The target is a DUF961 domain-containing protein from Eubacteriales.

Target sequence: MKGLGQFRQFDWAGFSAGKAYQVVGVSDWLDRDTGKRLGKRVDVVITSDNTQYEHRNGEQFTNLYERLTFKIEGSAAVDVAIGDTVIPVDAVARCYGEYSNQLSIVCKGVQIVQPQQAMPKVKG

Starting minibinder: NFILFKLLKNKKNRKKVYKLFKFYKKLGKQVYKDYKNGKIGSEKDMQKAIDHFFRLFEQQLKEIAKNQ

Folding the sequences together gives this model.
């Protein structure tokens, strides 16, 4: 049976549940071949990771402080700053790479959330 | 780092660079606290995160240089 891969979807909702994201960079999203601006890239790190992962041989791990990039298509303004806590809006993710251990994430935008709904800001 | 030296010649860029440095320094301190509290299981994973933040800082310096 051919063409099945195009219909596989990454469970973004399951993966993202229990996570918080903090913006560490904002840049233009450029087409590799033409250099045309496709939209914006919002680089984040995982600052809270309460997701339950499958155990393998009793090993436990976390993805705390791993980087993700939220790619936002089009000309919509992306009004976030480094240090903001965000969630992506309507994210669609796909695994890629030789070991399927990298995520391509496209979304309609990001929403700035209050620190109480994500990892709280530490005063000092 | 030639980009860092170039940016520090301009007073406006010094403020931007200092704010970025303080942000990544604070993030590195949070990584260390999470290591001490057992949220990060190994020193290797802590070092990986700190090295990653250094590379992100360099990337942001390049972005500031592009907007001059």
């Amino acid at each position: 049976m051919k063409g099945l891969g195009q219909f596989r979807q990454f469970d973004w909702a399951g993966f993202s549940a229990g996570k918080a994201y903090q913006v560490v960079g904002v840049s233009d999203w450029l087409d590799r071949d033409t250099g045309k601006r496709l939209g914006k890239r919002v680089d984040v790190v995982i600052t809270s990771d309460n997701t339950q992962y499958e155990h393998r041989n009793g090993e436990q791990f976390t993805n705390l402080y791993e980087r993700l990039t939220f790619k936002i298509e089009g000309s919509a303004a992306v009004d976030v700053a480094i240090g903001d806590t965000v969630i992506p809006v309507d994210a669609v993710a796909r695994c890629y790479g030789e070991y399927s251990n990298q995520l391509s994430i496209v979304c309609k935008g990001v929403q700035i959330v209050q620190p109480q709904q994500a990892m709280p800001k530490v005063k000092g | 780092n030639f980009i860092l030296f170039k940016l520090l010649k301009n007073k406006k860029n010094r403020k931007k660079v200092y704010k970025l440095f303080k942000f990544y320094k604070k993030l590195g301190k949070q990584v260390y606290k999470d290591y001490k509290n057992g949220k990060i299981g190994s020193e290797k994973d802590m070092q990986k995160a700190i090295d990653h933040f250094f590379r992100l800082f360099e990337q942001q310096l390049k972005e500031i240089a592009k907007n001059q």

All complexes were modelled, and the binding outcomes are predictions drawn from them, not measurements.

The first mutant combined Y24I and H52D. Binder Tyr24, in helix 2, had hydrogen-bonded to the backbone of target Val24, while His52, in helix 3, grazed target Arg67. With these swaps, predicted affinity stayed about where it was, and the starting design remained the parent. Neither new residue made steady contact, suggesting that the hydrogen bond was dispensable here.

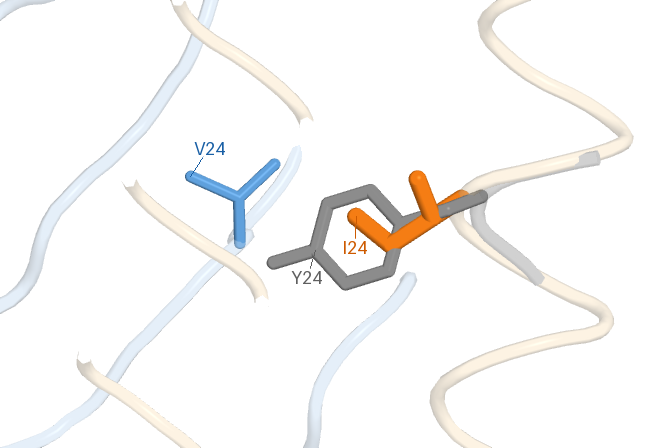
Y24I beside target Val24, with the old side chain gray, the new one orange and the target blue. Each close-up shows one of several predicted models, with close polar atoms joined by dashes; some don't hold up in repeat predictions, and the text doesn't count them.

L27V and V31A shortened two helix 2 residues. Leu27 had brushed target Gln22, Val24, Val45 and Tyr65, and Val31 had rested on that tyrosine. The modelled grip loosened sharply. No reliable pose emerged, perhaps because too little nonpolar surface remained to seat the helix.

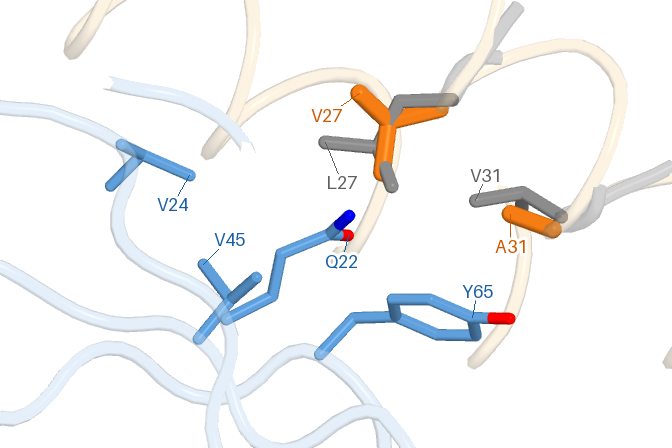
L27V and V31A with target Gln22, Val24, Val45 and Tyr65.

L56A and Q59D changed helix 3, where Leu56 had leaned on target Val24 and Arg67, and Gln59 had skimmed target Asp43 and Arg67. The pair appeared to boost predicted binding, and this mutant became the parent. Ala56 only grazed Val24, Asp59 only grazed Arg67, and binder Phe53 left target Tyr65. Reduced crowding or a negative charge near the arginine may have helped.

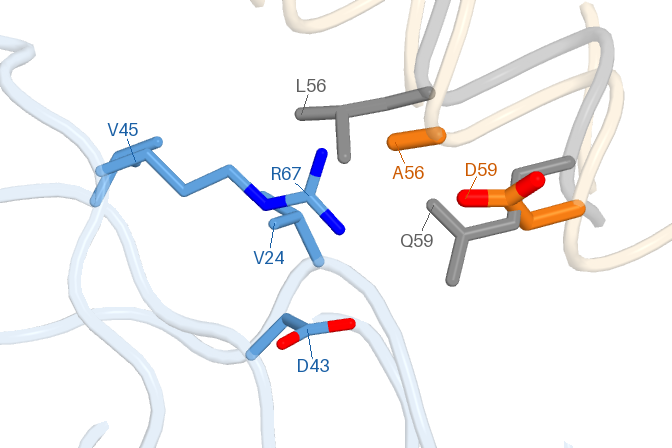
L56A and Q59D with target Val24, Asp43, Val45 and Arg67.

Q30R and K48R replaced Gln30, hydrogen-bonded to target Tyr65, and Lys48, salt-bridged to target Glu66. Against the parent, the mutant was predicted to bind better, and both swaps were kept. Arg30 retained its bond and added one to the backbone of target Thr47, while Arg48 both bridged to Glu66 and lay against it. Binder Ala49 also settled on Tyr65. Arginine's reach and multiple hydrogen-bond donors plausibly suited these sites.

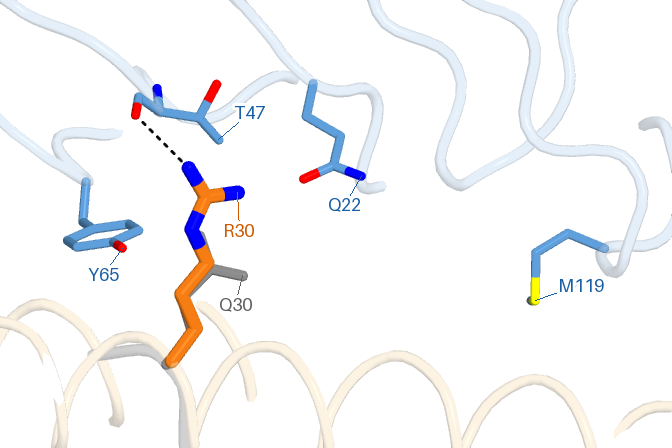
Q30R with target Gln22, Thr47, Tyr65 and Met119.

K19W and R55W put tryptophans in place of Lys19, which had touched target Pro120, and Arg55, which had brushed target Arg67. The change was probably neutral by prediction, and the parent stayed. Trp19 spread over target Ile82, Met119 and Pro120, while Trp55 found no steady partner. Packing lost at binder Arg48, Ala49 and Ala56 may have offset any gain.

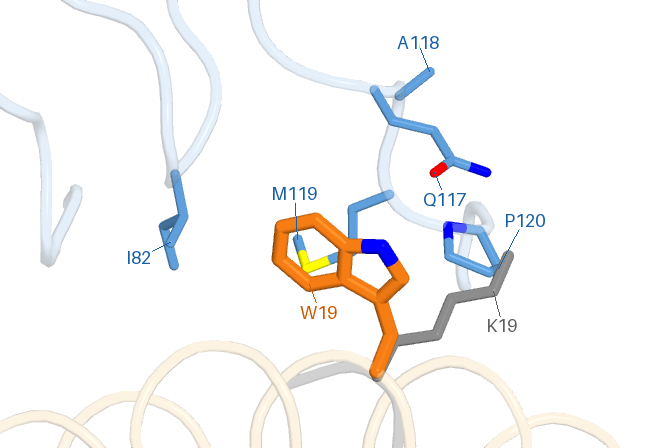
K19W with target Ile82, Met119 and Pro120.

R30G, R48Q and A56Q replaced the arginines holding target Thr47, Tyr65 and Glu66, along with the alanine now resting on target Val24. So modified, the binder's computed affinity fell steeply. Gln56 kept the Val24 contact and hydrogen-bonded to target Arg67, but Gly30 hardly reached Tyr65 and Gln48 had no steady contact. Losing the arginines likely outweighed the new bond.

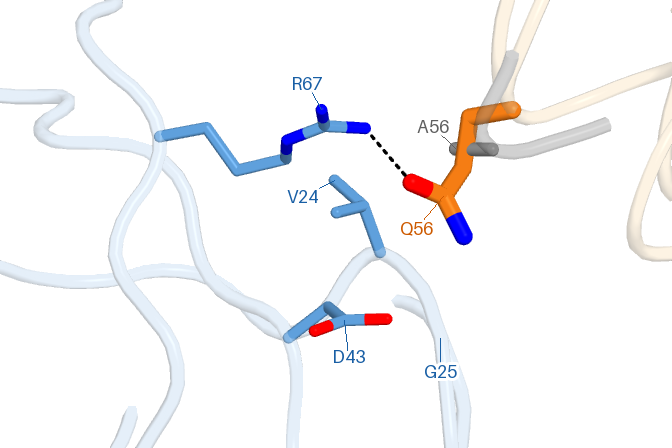
A56Q with target Val24, Gly25, Asp43 and Arg67.

V31I and R48H altered the valine on target Tyr65 and the arginine paired with target Glu66. With these swaps, predicted affinity dropped far below the parent's. Ile31 still met Tyr65, but His48 offered Glu66 only a hydrogen bond. Histidine is shorter and mostly uncharged, so the missing salt bridge was a likely cause, though the bulkier isoleucine may have contributed.

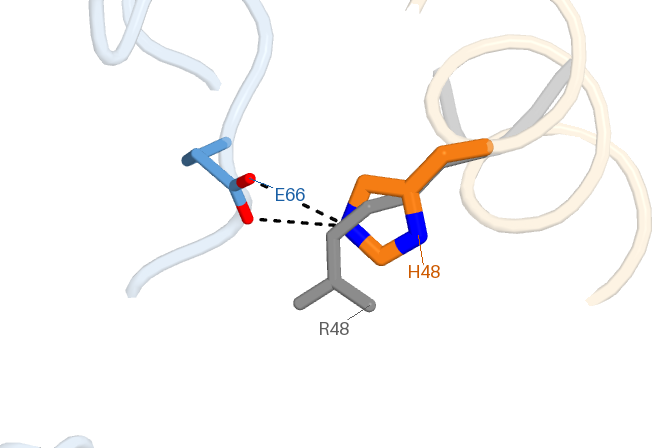
R48H beside target Glu66.

V31K and H52D changed the same valine and His52, which in this parent lay against target Glu66 and Arg67 and hydrogen-bonded to the former. The mutant's modelled grip was much looser. Lys31 stayed on target Tyr65, Asp52 only skimmed Arg67, and nearby packing shifted. Since H52D had been tolerated in the first mutant, suspicion fell mainly on placing a charge at nonpolar position 31.

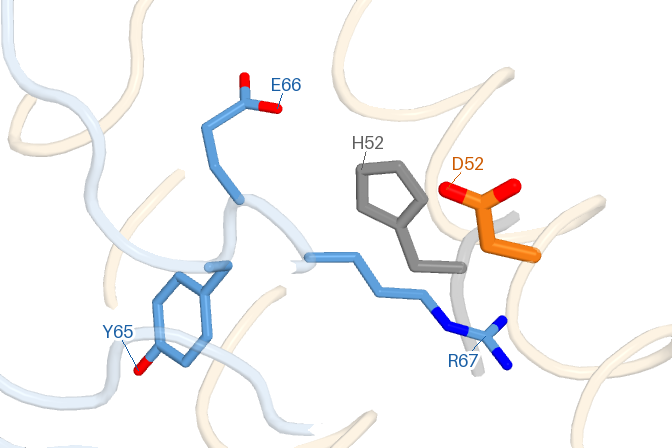
H52D with target Tyr65, Glu66 and Arg67.

F23L was paired with R55G. Phe23, in helix 2, had covered target Gln22, Val24, Ile82, Gly83 and Met119, whereas Arg55 merely brushed target Arg67. The swaps appeared to compromise predicted binding. Leu23 reached only Ile82 and Gly83, and Gly55 remained marginal. The missing ring probably mattered, although glycine may also have destabilized helix 3.

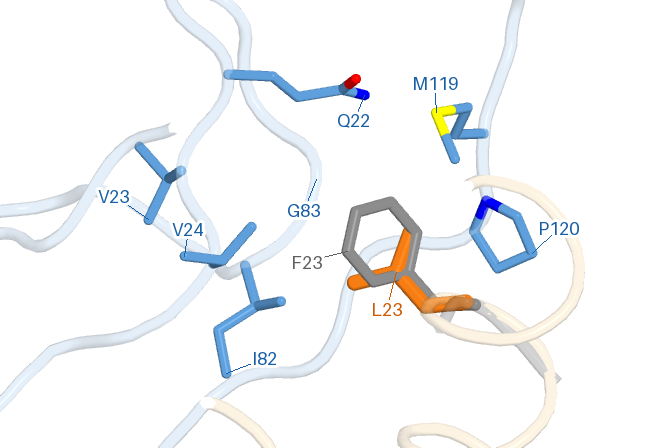
F23L with target Gln22, Val24, Ile82, Gly83 and Met119.

V31E and D34I replaced two residues lying against target Tyr65, with Asp34 also hydrogen-bonding to it. Compared with the parent, the prediction was far worse. The binder could not be placed with confidence, possibly because exchanging the acidic and nonpolar positions mismatched both the tyrosine's ring and its hydrogen bonding.

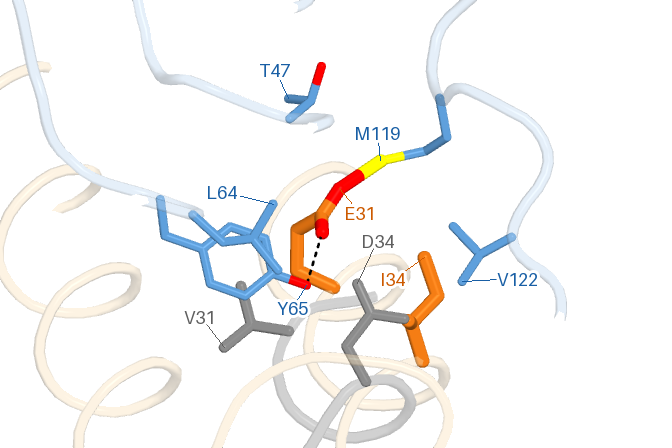
V31E and D34I with target Thr47, Leu64 and Tyr65.

Y24F, V31I and A49Q came together. Binder Tyr24 had touched target Val24 and bonded to its backbone, while Val31 and Ala49 sat against target Tyr65. The models marked this as probably a worse binder. Phe24 met target Val24 and Ile82 without the bond. Ile31 and Gln49 stayed on Tyr65, and Gln49 added hydrogen bonds to target Glu66 and the Leu64 backbone. However, binder Arg48, His52 and Ala56 each lost packing, suggesting that added bulk displaced helix 3.

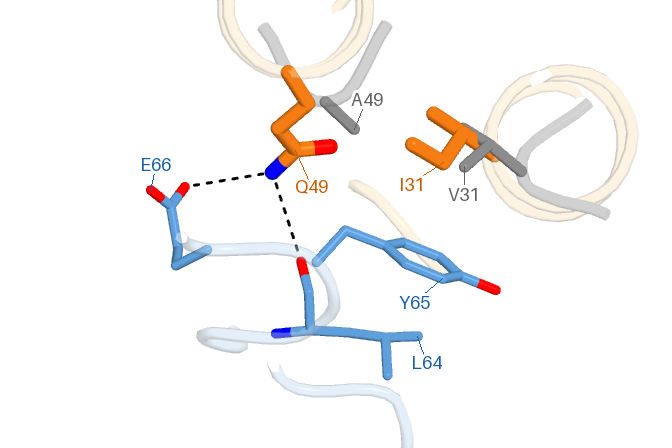
A49Q and V31I with target Leu64, Tyr65 and Glu66.

R30K and V31E changed the arginine bonded to target Thr47 and Tyr65 and its neighbour on that tyrosine. Through these swaps, expected affinity fell greatly. Lys30 made neither hydrogen bond, Glu31 remained against Tyr65, and binder Arg55 approached the like charge of target Arg67. Both the lost bonds and a carboxylate against the ring could have been costly.

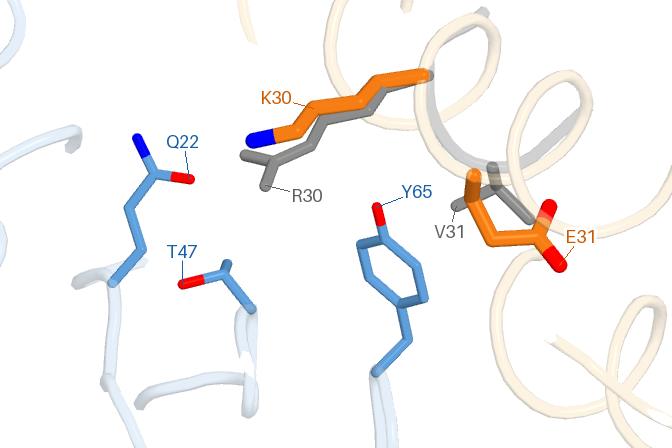
R30K and V31E with target Gln22, Thr47 and Tyr65.

I40V, H52I and F53L spanned a loop and helix 3. Ile40 had touched target Tyr65, His52 target Glu66 and Arg67, and Phe53 target Val45. With these swaps, predicted affinity rose, giving a new parent. Val40 stayed on Tyr65, Ile52 kept only Arg67, and Leu53 lightly touched target Val24 and Val45. These sparser contacts did not explain the gain, though binder Asp59 no longer sat near target Asp43, which may have eased repulsion.

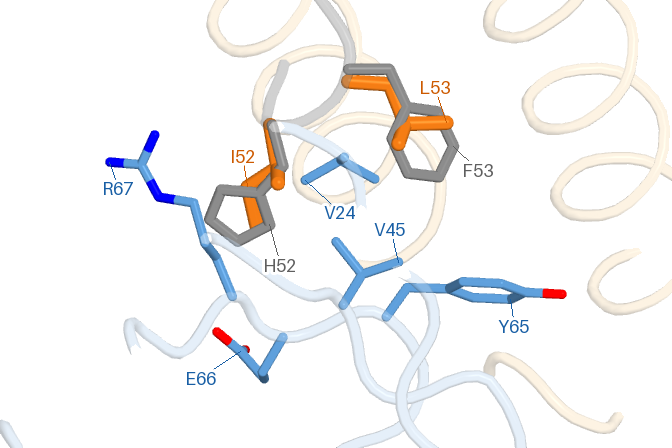
H52I and F53L with target Val24, Val45, Glu66 and Arg67.

K19V, I52F and A56L replaced residues resting on target Met119, Arg67 and Val24, respectively. The computed grip loosened. Those contacts survived, and Phe52 also reached target Val24 and Val45, but binder Ala49, Gln60 and Glu63 came away from target Tyr65, Gly25 and Ser27. The larger side chains may have propped helix 3 off the surface.

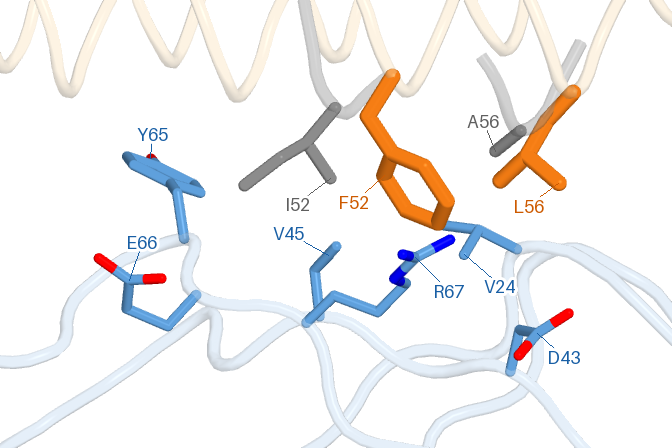
I52F and A56L with target Val24, Val45 and Arg67.

Q60L and E63D lay further along helix 3. Gln60 had touched target Gly25 and Ile82 and hydrogen-bonded to the Val26 backbone, while Glu63 met target Ser27. The pair appeared to weaken predicted binding. Leu60 kept only Ile82 and Asp63 had no steady contact, consistent with leucine's side chain being unable to hydrogen-bond and aspartate falling short.

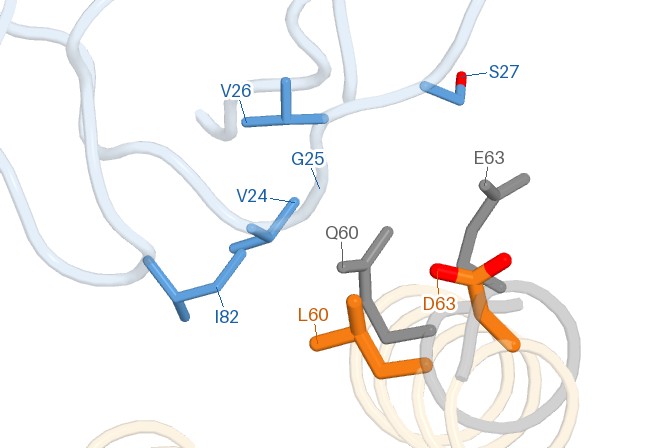
Q60L and E63D with target Gly25, Val26, Ser27 and Ile82.

V17A and G41P changed a helix 2 valine and a loop glycine, neither in steady contact with the target. Relative to the parent, predicted binding was far worse. No dependable pose was found. The cause may have lain in the binder's own fold, with proline restricting the loop or alanine weakening internal packing.

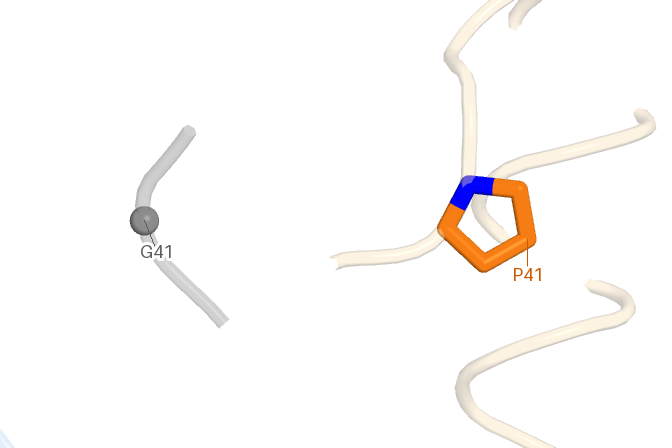
G41P laid onto the parent's pose, with no target residue close enough to draw.

F23L and E43K replaced the ring covering target Gln22, Val24, Ile82 and Gly83, and a helix 3 glutamate with no steady target contact. By prediction, this was probably a poorer binder. Leu23 retained only Ile82, Lys43 stayed unengaged, and binder Arg30 lost its bond to target Tyr65, although Leu53 settled on target Val45. A second decline with F23L pointed to the ring's value, without isolating it.

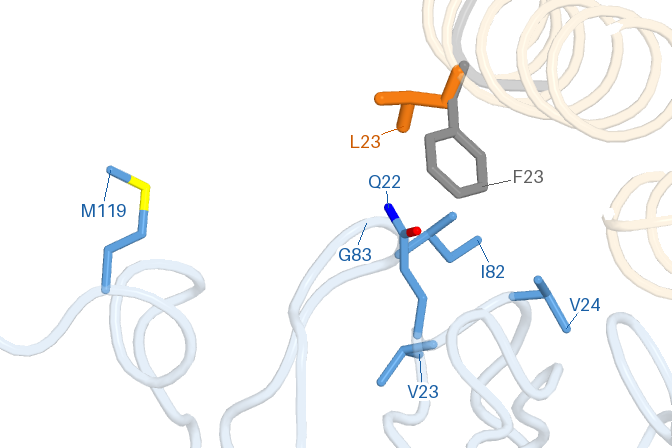
F23L with target Gln22, Val24, Ile82 and Gly83.

The best design carried Q30R, I40V, K48R, H52I, F53L, L56A and Q59D. It was predicted to bind far better than the start, with a confidently modelled interface.

Final sequence: NFILFKLLKNKKNRKKVYKLFKFYKKLGKRVYKDYKNGKVGSEKDMQRAIDILFRAFEDQLKEIAKNQ

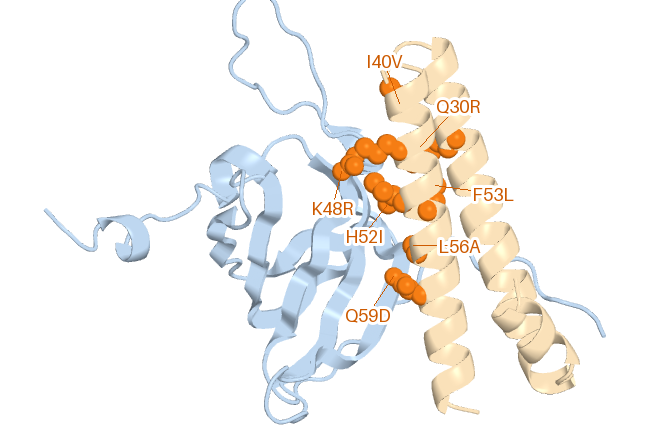
The final complex, with the target pale blue, the binder pale orange and side chains that differ from the start as orange spheres.

Overall, the predictions favored a binder that surrounded target Tyr65 with compact nonpolar residues (Val31, Val40 and Ala49) and hydrogen-bond partners (Arg30 and Asp34). They favored arginine at binder positions 30 and 48, reaching the target's Thr47 backbone and Glu66, and an aromatic Phe23 across target Gln22, Val24, Ile82 and Gly83. Along helix 3, the preferred design set a small Ala56 over target Val24, bonded Gln60 to the target's Val26 backbone, and met target Arg67 with nonpolar Ile52 and a salt bridge from Asp59.

Because swaps always came in groups, these individual preferences remain inferences. The predictions went against mutants with a charge at binder position 31, extra bulk at 49 or 56, shorter side chains at 23, 30 or 48, leucine at 60, or a loop proline at 41 together with alanine at 17.